Client: The target is an Enterococcus PTS EIIB type-2 domain-containing protein, and the binder is a nanobody.

Target sequence: MKKVNILCVCGAGLGTSLMAKMKVDKLLKEVGLKANVEATDAGSVRGQKVDLIVTTEAISKALGEVAGSKMVTVKNFADNAEFRNSVLPILNEFMEAGE

Starting design: QVQLQESGGGLVQAGGSLRLSCAASGRTRRLNEVGWFRQAPGKEREFVTAIIVRSGYTNYADSVKGRFTISRDNAKNTAYLQMNSLKPEDTAVYYCAGSSRVVGFSSEDMKYWGQGTQVTVSS

In silico complex, binder last:
């Protein structure tokens, strides 16, 4: 079974990253995609190989390209509609790639 | 491609029940969201309910919650809409719709549509 690995990285503190993880977990359950989701800080990202990074524009710019990973930025993680609209399309792509 | 065919419409007394079917054929592995929309004369098409194939997740319009139930038989590639406690306001053409992506129950994003089946609820 191929599991998608997702990192949520939303700031220096872990709180918003955990909120993002909770929202990603909810979307995954809705669409039926199996994935491992972790919340982490920006300093821990480069040591991990993952399929998707859910983050902010600022952190995305600081990270630059992360080889082998797709990246999604969200402006307001508290806005459920924006979060869904930003993340759902890439989840659809993973489901299509998995057959 | 995917072809959708509705059946089960008809005339029913208020308070009665009907079960609609939506049989999918063709490349049905491409279906991931299947739902029902309805359109009364002179009104815009409205969302009724949908099911996400991979997860079984369902959503219902407020106007039908507690009265309508969507289900799916994956082996038959057929979705069902059980409509109970029908009201004259439920009178409409009911359309089955589907998408290869999870689109959030939006009619503008559904790719496949059936021809519709008439449901008429008399008082």
């Amino acid at each position: 079974m191929k599991k998608v690995n997702i990192l949520c990285v939303c700031g220096a503190g872990l709180g918003t990253s955990l909120m993002a993880k909770m929202k990603v977990d909810k979307l995954l359950k809705e669409v039926g995609l199996k994935a491992n989701v972790e919340a982490t800080d920006a300093g821990s990202v480069r040591g991990q190989k993952v399929d998707l990074i859910v983050t902010t524009e600022a952190i995305s710019k600081a990270l630059g390209e992360v080889a082998g990973s797709k990246m999604v930025t969200v402006k307001n993680f508290a806005d459920n509609a924006e979060f869904r609209n930003s993340v759902l399309p890439i989840l659809n792509e993973f489901m299509e790639a998995g057959e | 491609q995917v072809q959708l065919q509705e059946s089960g419409g008809g005339l029913v007394q208020a308070g009665g029940s009907l079960r609609l079917s939506c049989a999918a054929s063709g490349r049905t592995r491409r279906l991931n969201e299947v739902g029902w929309f309805r359109q009364a004369p002179g009104k815009e098409r409205e969302f009724v309910t949908a099911i996400i194939v991979r997860s079984g997740y369902t959503n219902y319009a407020d106007s039908v919650k507690g009265r309508f139930t969507i289900s799916r038989d994956n082996a038959k590639n057929t979705a069902y809409l059980q409509m109970n406690s029908l009201k004259p306001e439920d009178t409409a053409v009911y359309y089955c719709a589907g998408s290869s992506r999870v689109v959030g129950f939006s009619s503008e994003d559904m790719k496949y549509w059936g021809q519709g089946t008439q449901v008429t609820v008399s008082s």

How does it sit?

Consultant: Every structure here is predicted, and each effect rests on a computed assessment of the interface rather than a measurement. Numbering runs sequentially along each chain, without an antibody scheme.

In the binder's CDR2, Ile52 lies against target Glu30 and Val31, Arg54 against Met95, and Tyr57 against Glu30, whose backbone hydrogen-bonds to binder Ser55. In CDR3, Arg101 forms a salt bridge with target Glu96, touches Asn92 and hydrogen-bonds to the Pro89 backbone. Binder Val102 rests on target Val31 and Leu88, and its backbone hydrogen-bonds to Asn92. These target residues are all helical.

Client: What does R54Y do as a first step?

Consultant: It is a predicted loss. Binder Arg54 leans on target Met95, but with tyrosine no reliable pose emerges. A rigid ring may fit less easily than a flexible chain.

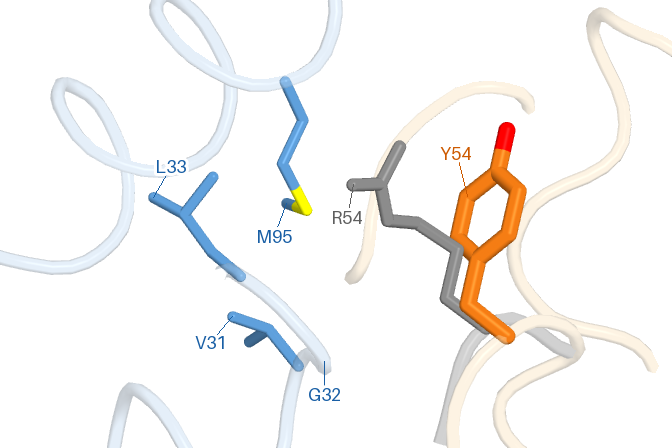
R54Y overlaid on the earlier pose near target Gly32 and Met95, with the old side chain gray, the new one orange and target residues blue. These views use one predicted model apiece and draw its polar contacts as dashes; some don't hold up in repeat predictions, and the text doesn't count them.

Client: And I52V/S55D?

Consultant: That is expected to be a weaker binder, and its placement is uncertain. Valine shortens the side chain covering target Val31, while aspartate brings negative charge close to target Glu30. Either could be responsible.

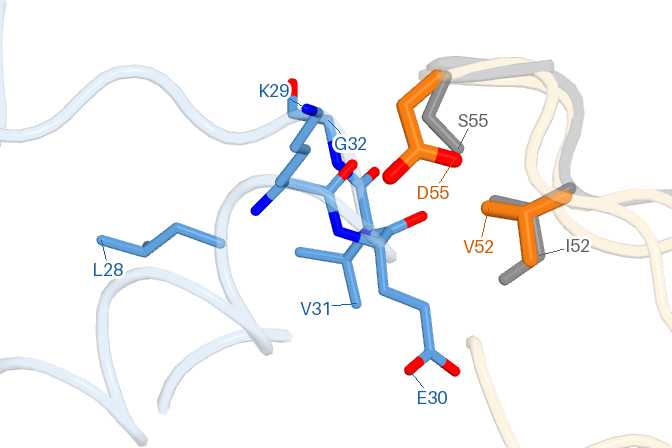
I52V/S55D overlaid on the earlier pose beside target Glu30 and Val31.

Client: What about R54V/G104Y?

Consultant: A large predicted gain, and it becomes the working design. Binder Gly104 only grazes target Arg84, whereas tyrosine lies against Leu27, Glu30, Arg84 and Leu88 and hydrogen-bonds to Glu30. Its ring suits the leucines and the nonpolar stems of the charged residues, while its hydroxyl can partner a carboxylate. Binder position 54 trades target Met95 for Gly32, in a loop, and binder Ile52 loses touch with Glu30. The tyrosine is a tempting explanation, but the substitutions arrive together.

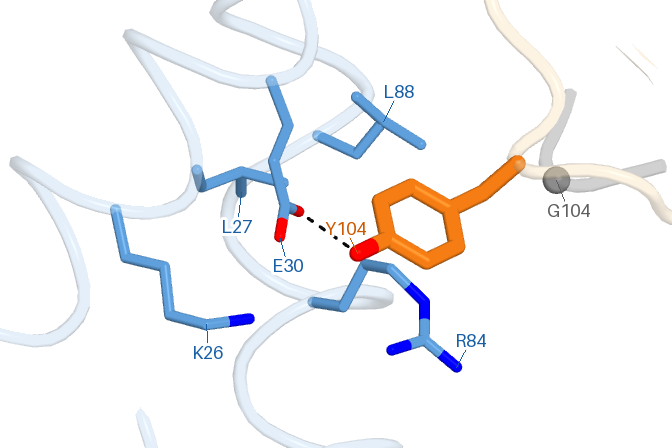
G104Y among target Leu27, Glu30, Arg84 and Leu88.

Client: How does S55D/R101E/Y104L fare?

Consultant: It is expected to be a much weaker binder, with no dependable pose. Glutamate replaces the positive partner of target Glu96 with a like charge, aspartate again approaches Glu30, and leucine cannot supply the tyrosine's hydrogen bond.

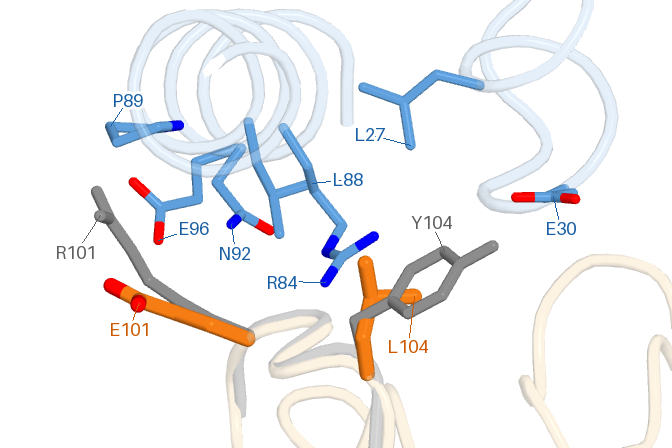
R101E and Y104L overlaid on the earlier pose near target Glu30, Leu88 and Glu96.

Client: And V54F/Y104F?

Consultant: The predicted loss is large, and the binder cannot be placed with confidence. Position 104 keeps its ring but lacks a hydroxyl for target Glu30, while position 54 becomes bulky beside Gly32. This step cannot separate those effects.

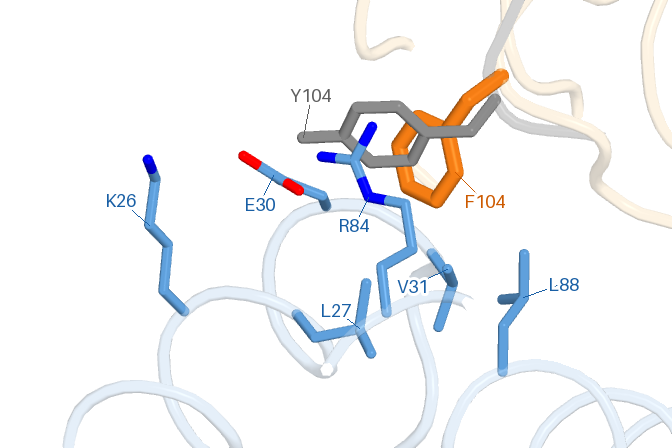
Y104F near target Leu27, Glu30, Arg84 and Leu88.

Client: What happens with I52V/Y57K/Y104E?

Consultant: Expect a much weaker binder, without a trustworthy pose. In the working design, binder Tyr57 and Tyr104 both touch and hydrogen-bond to target Glu30. Both rings go, an acid replaces one, and the side chain on target Val31 shrinks.

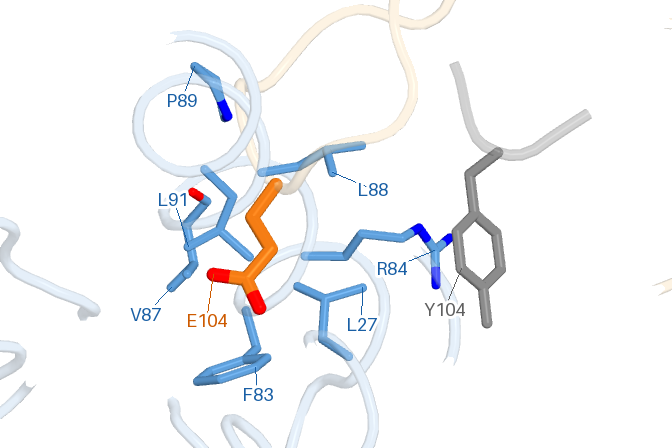
Y104E overlaid on the earlier pose, with target Leu27, Arg84 and Leu88.

Client: What of S55M/Y57S?

Consultant: This gives a large predicted loss and an unresolved pose. Methionine lacks the hydroxyl that binder Ser55 offers the target Glu30 backbone, and serine at 57 is probably too small to cover Glu30 as the ring does.

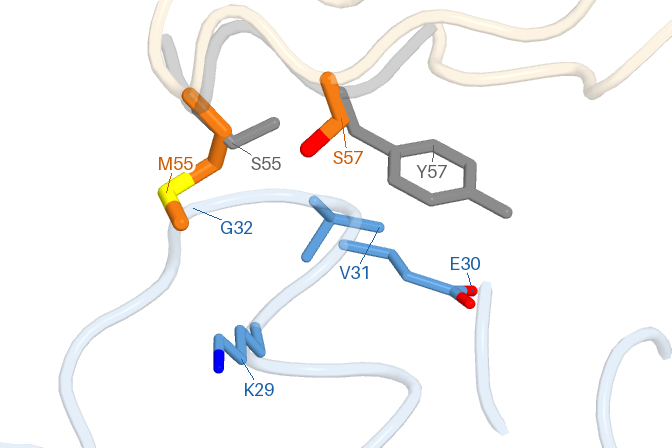
S55M/Y57S overlaid on the earlier pose around target Lys29, Glu30 and Val31.

Client: And V102I/Y104N?

Consultant: Here the prediction is a much weaker binder, with no settled position. Isoleucine adds bulk where binder Val102 meets target Val31 and Leu88, and asparagine offers little nonpolar surface in place of Tyr104. Neither can be blamed alone.

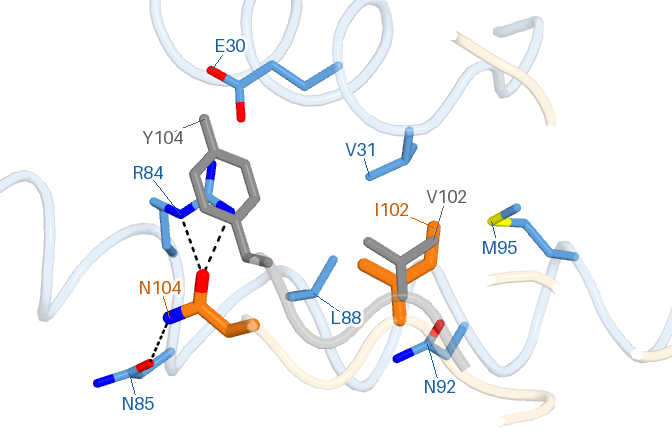
V102I/Y104N near target Glu30, Val31, Leu88 and Asn92.

Client: How about V54S/S55V/Y104L?

Consultant: A large loss is predicted, and the pose is unreliable. Serine shrinks the side chain touching target Gly32, while valine and leucine remove the hydroxyls directed at Glu30's backbone and side chain. Any of these might contribute.

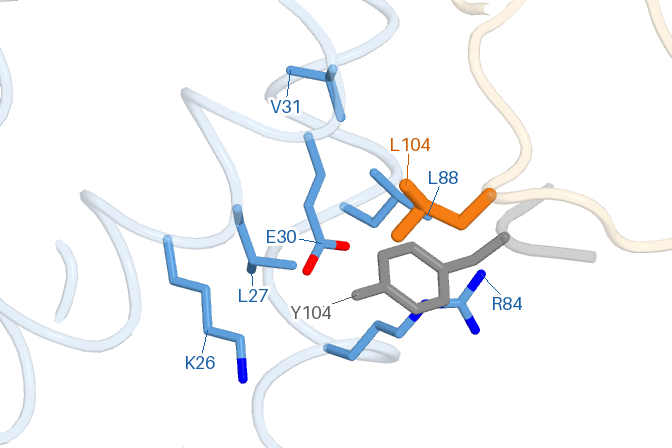
Y104L beside target Leu27, Glu30 and Leu88.

Client: What does N32R do in CDR1?

Consultant: It is expected to be a stronger binder and is carried forward. Binder Asn32 has no lasting target contact. Arginine is long enough to lie on target Met95, hydrogen-bond to its backbone and form a salt bridge with Glu99, at the chain's end.

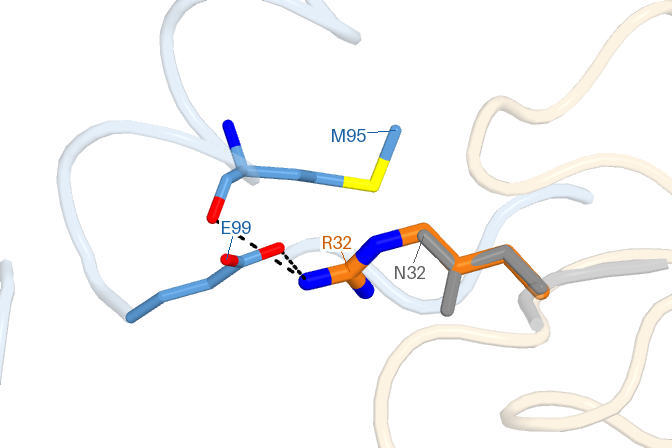
N32R with target Met95 and Glu99.

Client: Then R32S?

Consultant: No real change is predicted, so arginine stays. Serine gives up the contacts with target Met95 and Glu99 at no apparent cost, which means those contacts alone do not explain the previous gain. Removing asparagine may be part of it.

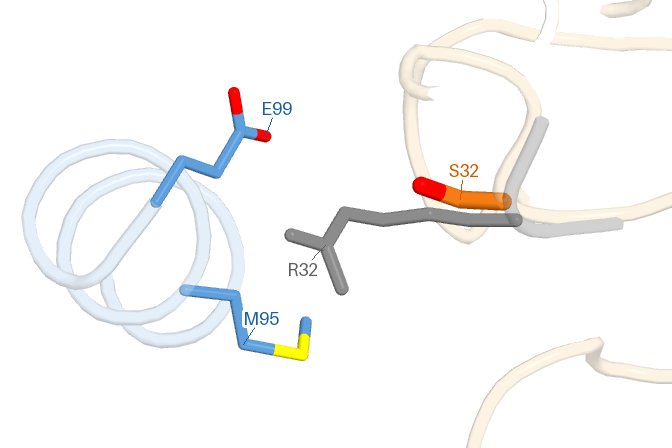
R32S with target Met95 and Glu99.

Client: And Y104R?

Consultant: On its own it causes a large predicted loss. Arginine forms a salt bridge with target Glu30 and touches Arg84 and Leu88, but it leaves Leu27 and places positive charge close to Arg84. Binder Val102 also loses the contact it has by now with target Met95. This mixed patch seems to suit a neutral ring with a polar tip better than a charge.

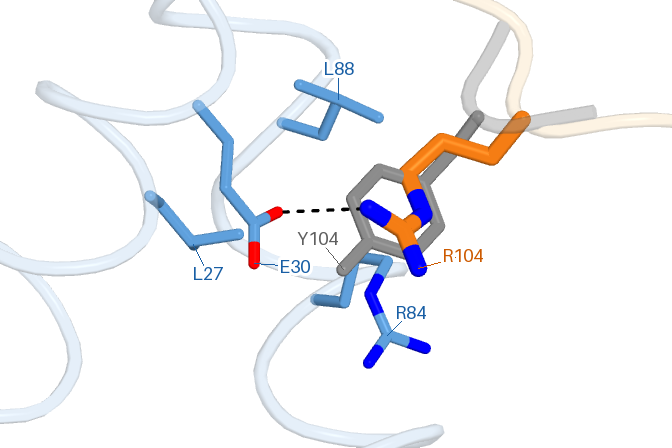
Y104R among target Leu27, Glu30, Arg84 and Leu88.

Client: What comes of R32K/R101L/V102Y?

Consultant: The result is expected to be a much weaker binder. Lys32 makes no stable contact, and Leu101 touches target Asn92 and Glu96 but cannot form the salt bridge. Tyr102 keeps Val31 and the backbone bond to Asn92, yet swaps Leu88 and Met95 for Leu33. Binder Tyr57 also loses its hydrogen bond to Glu30. Since position 32 tolerates serine, 101 and 102 are the likelier causes.

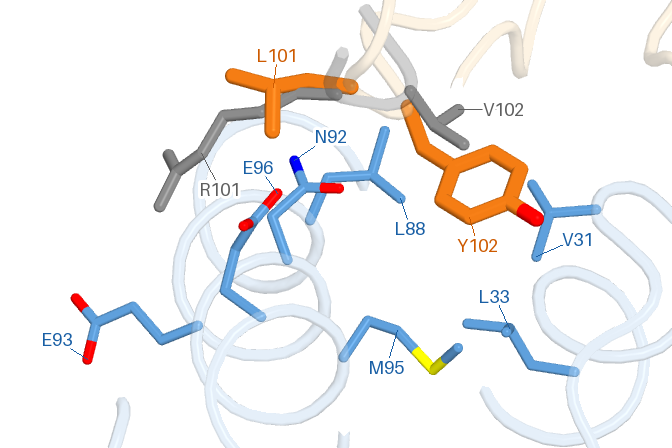
R101L and V102Y near target Val31, Leu88, Asn92 and Glu96.

Client: What about S100T/S106D/D109G?

Consultant: That is a predicted gain, giving a new working design. None of these CDR3 positions steadily touches the target, before or after, but binder Arg30 acquires a salt bridge with target Glu99. The effect may be indirect, through loop shape, and no single substitution can take credit.

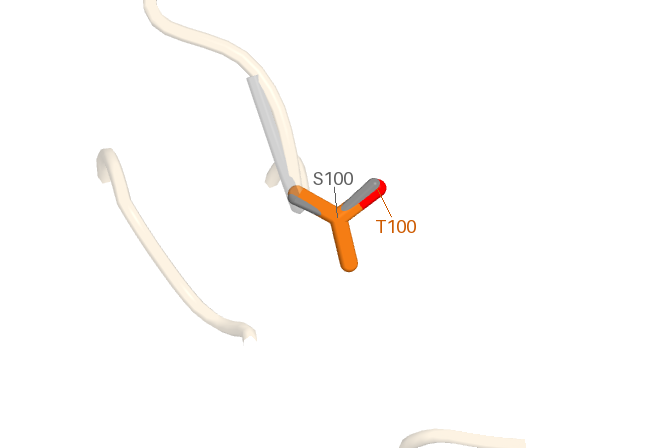
S100T, with no target residue close enough to draw.

Client: And V102M?

Consultant: Methionine is expected to make a weaker binder. It retains target Val31, Met95 and the backbone bond to Asn92, but loses Leu88, and binder Arg32 drops its hydrogen bond to the Met95 backbone. Compact, branched valine appears to fit this hydrophobic spot better.

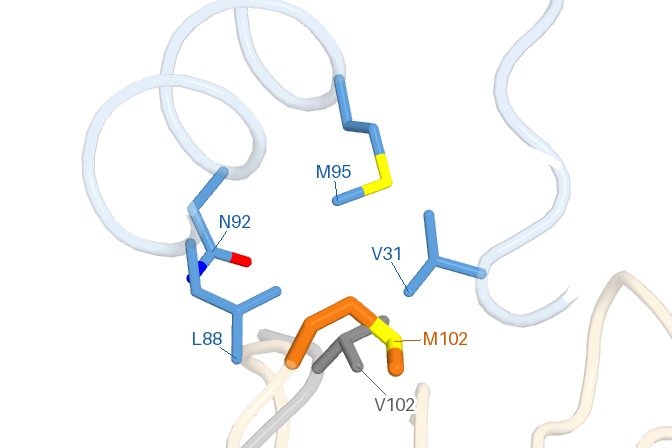
V102M among target Val31, Leu88, Asn92 and Met95.

Client: How does R30H/S55W/R101V turn out?

Consultant: As a large predicted loss, with no convincing pose. It removes the arginines paired with target Glu99 and Glu96, and puts a large ring where a small serine meets the Glu30 backbone. Their separate costs are unknown.

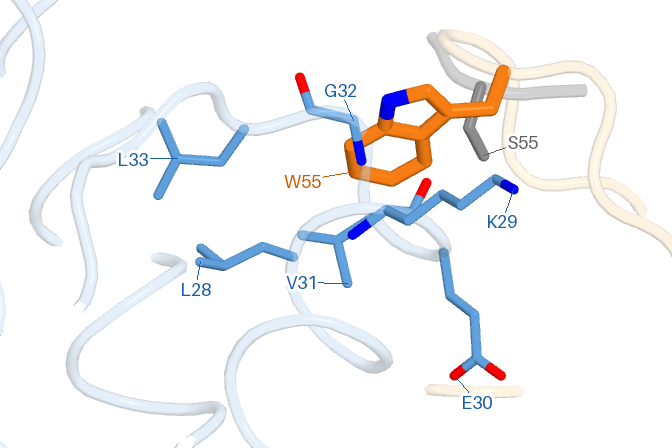
S55W overlaid on the earlier pose near target Lys29, Glu30 and Gly32.

Client: And Y57F/M110F?

Consultant: This pair is expected to give a stronger binder, and both substitutions are kept. Binder Phe57 still lies on target Glu30 but no longer hydrogen-bonds to it, so that bond looks dispensable. Position 110 has no consistent target contact with either side chain. The contacts do not explain the gain.

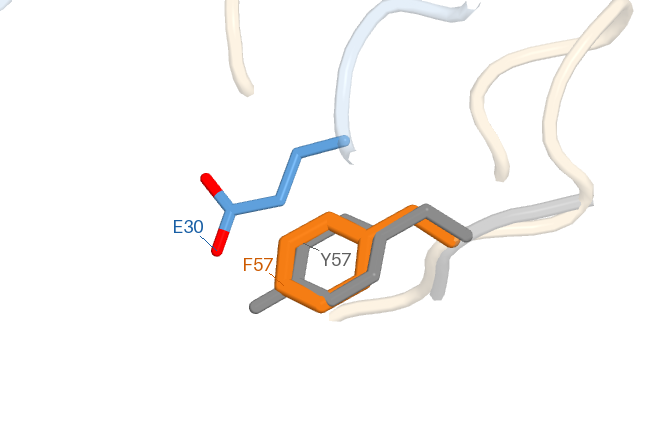
Y57F against target Glu30.

Client: What does R29S/L31I do?

Consultant: Predicted binding is essentially unchanged, and the working design stands. Neither CDR1 position holds a contact with the target before or after, which fits that result.

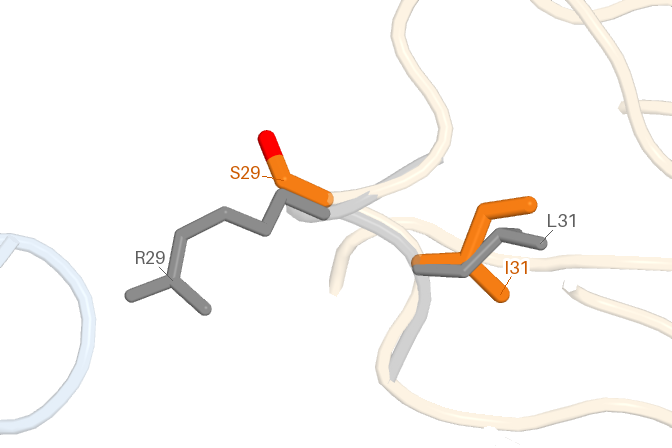
R29S/L31I, with no target residue near enough to show.

Client: Which design is best overall?

Consultant: The one carrying N32R/R54V/Y57F/S100T/G104Y/S106D/D109G/M110F. Its modelled interface is confident, and it is expected to be a much stronger binder than the start.

Final design: QVQLQESGGGLVQAGGSLRLSCAASGRTRRLREVGWFRQAPGKEREFVTAIIVVSGFTNYADSVKGRFTISRDNAKNTAYLQMNSLKPEDTAVYYCAGSTRVVYFDSEGFKYWGQGTQVTVSS

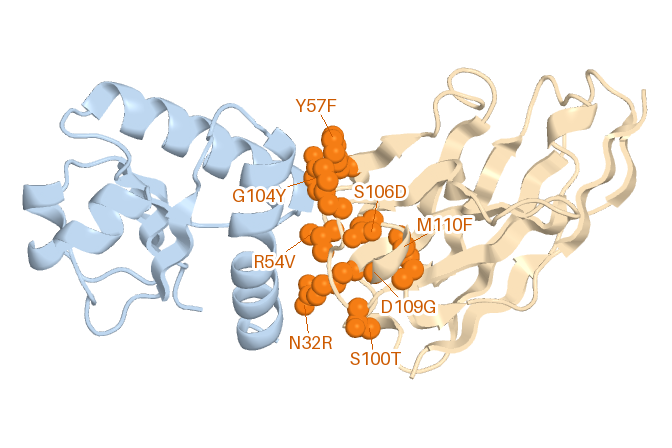
The final complex, with the target pale blue, the binder pale orange and side chains that differ from the start as orange spheres.

Client: So what does this target want from a binder?

Consultant: The predictions favor tyrosine at binder position 104, against target Leu27, Glu30 and Arg84, and compact valine at 102, against Val31, Leu88 and Met95 with a backbone bond to Asn92. These have the clearest support, from single substitutions.

Combined steps suggest keeping binder Arg101 opposite target Glu96, Ile52 on Val31, a modest side chain such as Val54 at Gly32, small polar Ser55 at the Glu30 backbone, and an aromatic ring at 57, which needs no hydroxyl. Binder Arg30 and Arg32 complement target Glu99, although serine does about as well at 32.

The predictions argue against arginine at 104, where it crowds target Arg84, and longer side chains at 102. With less certainty, they also discourage rings at 54 or 55 and acids facing target Glu30 or Glu96.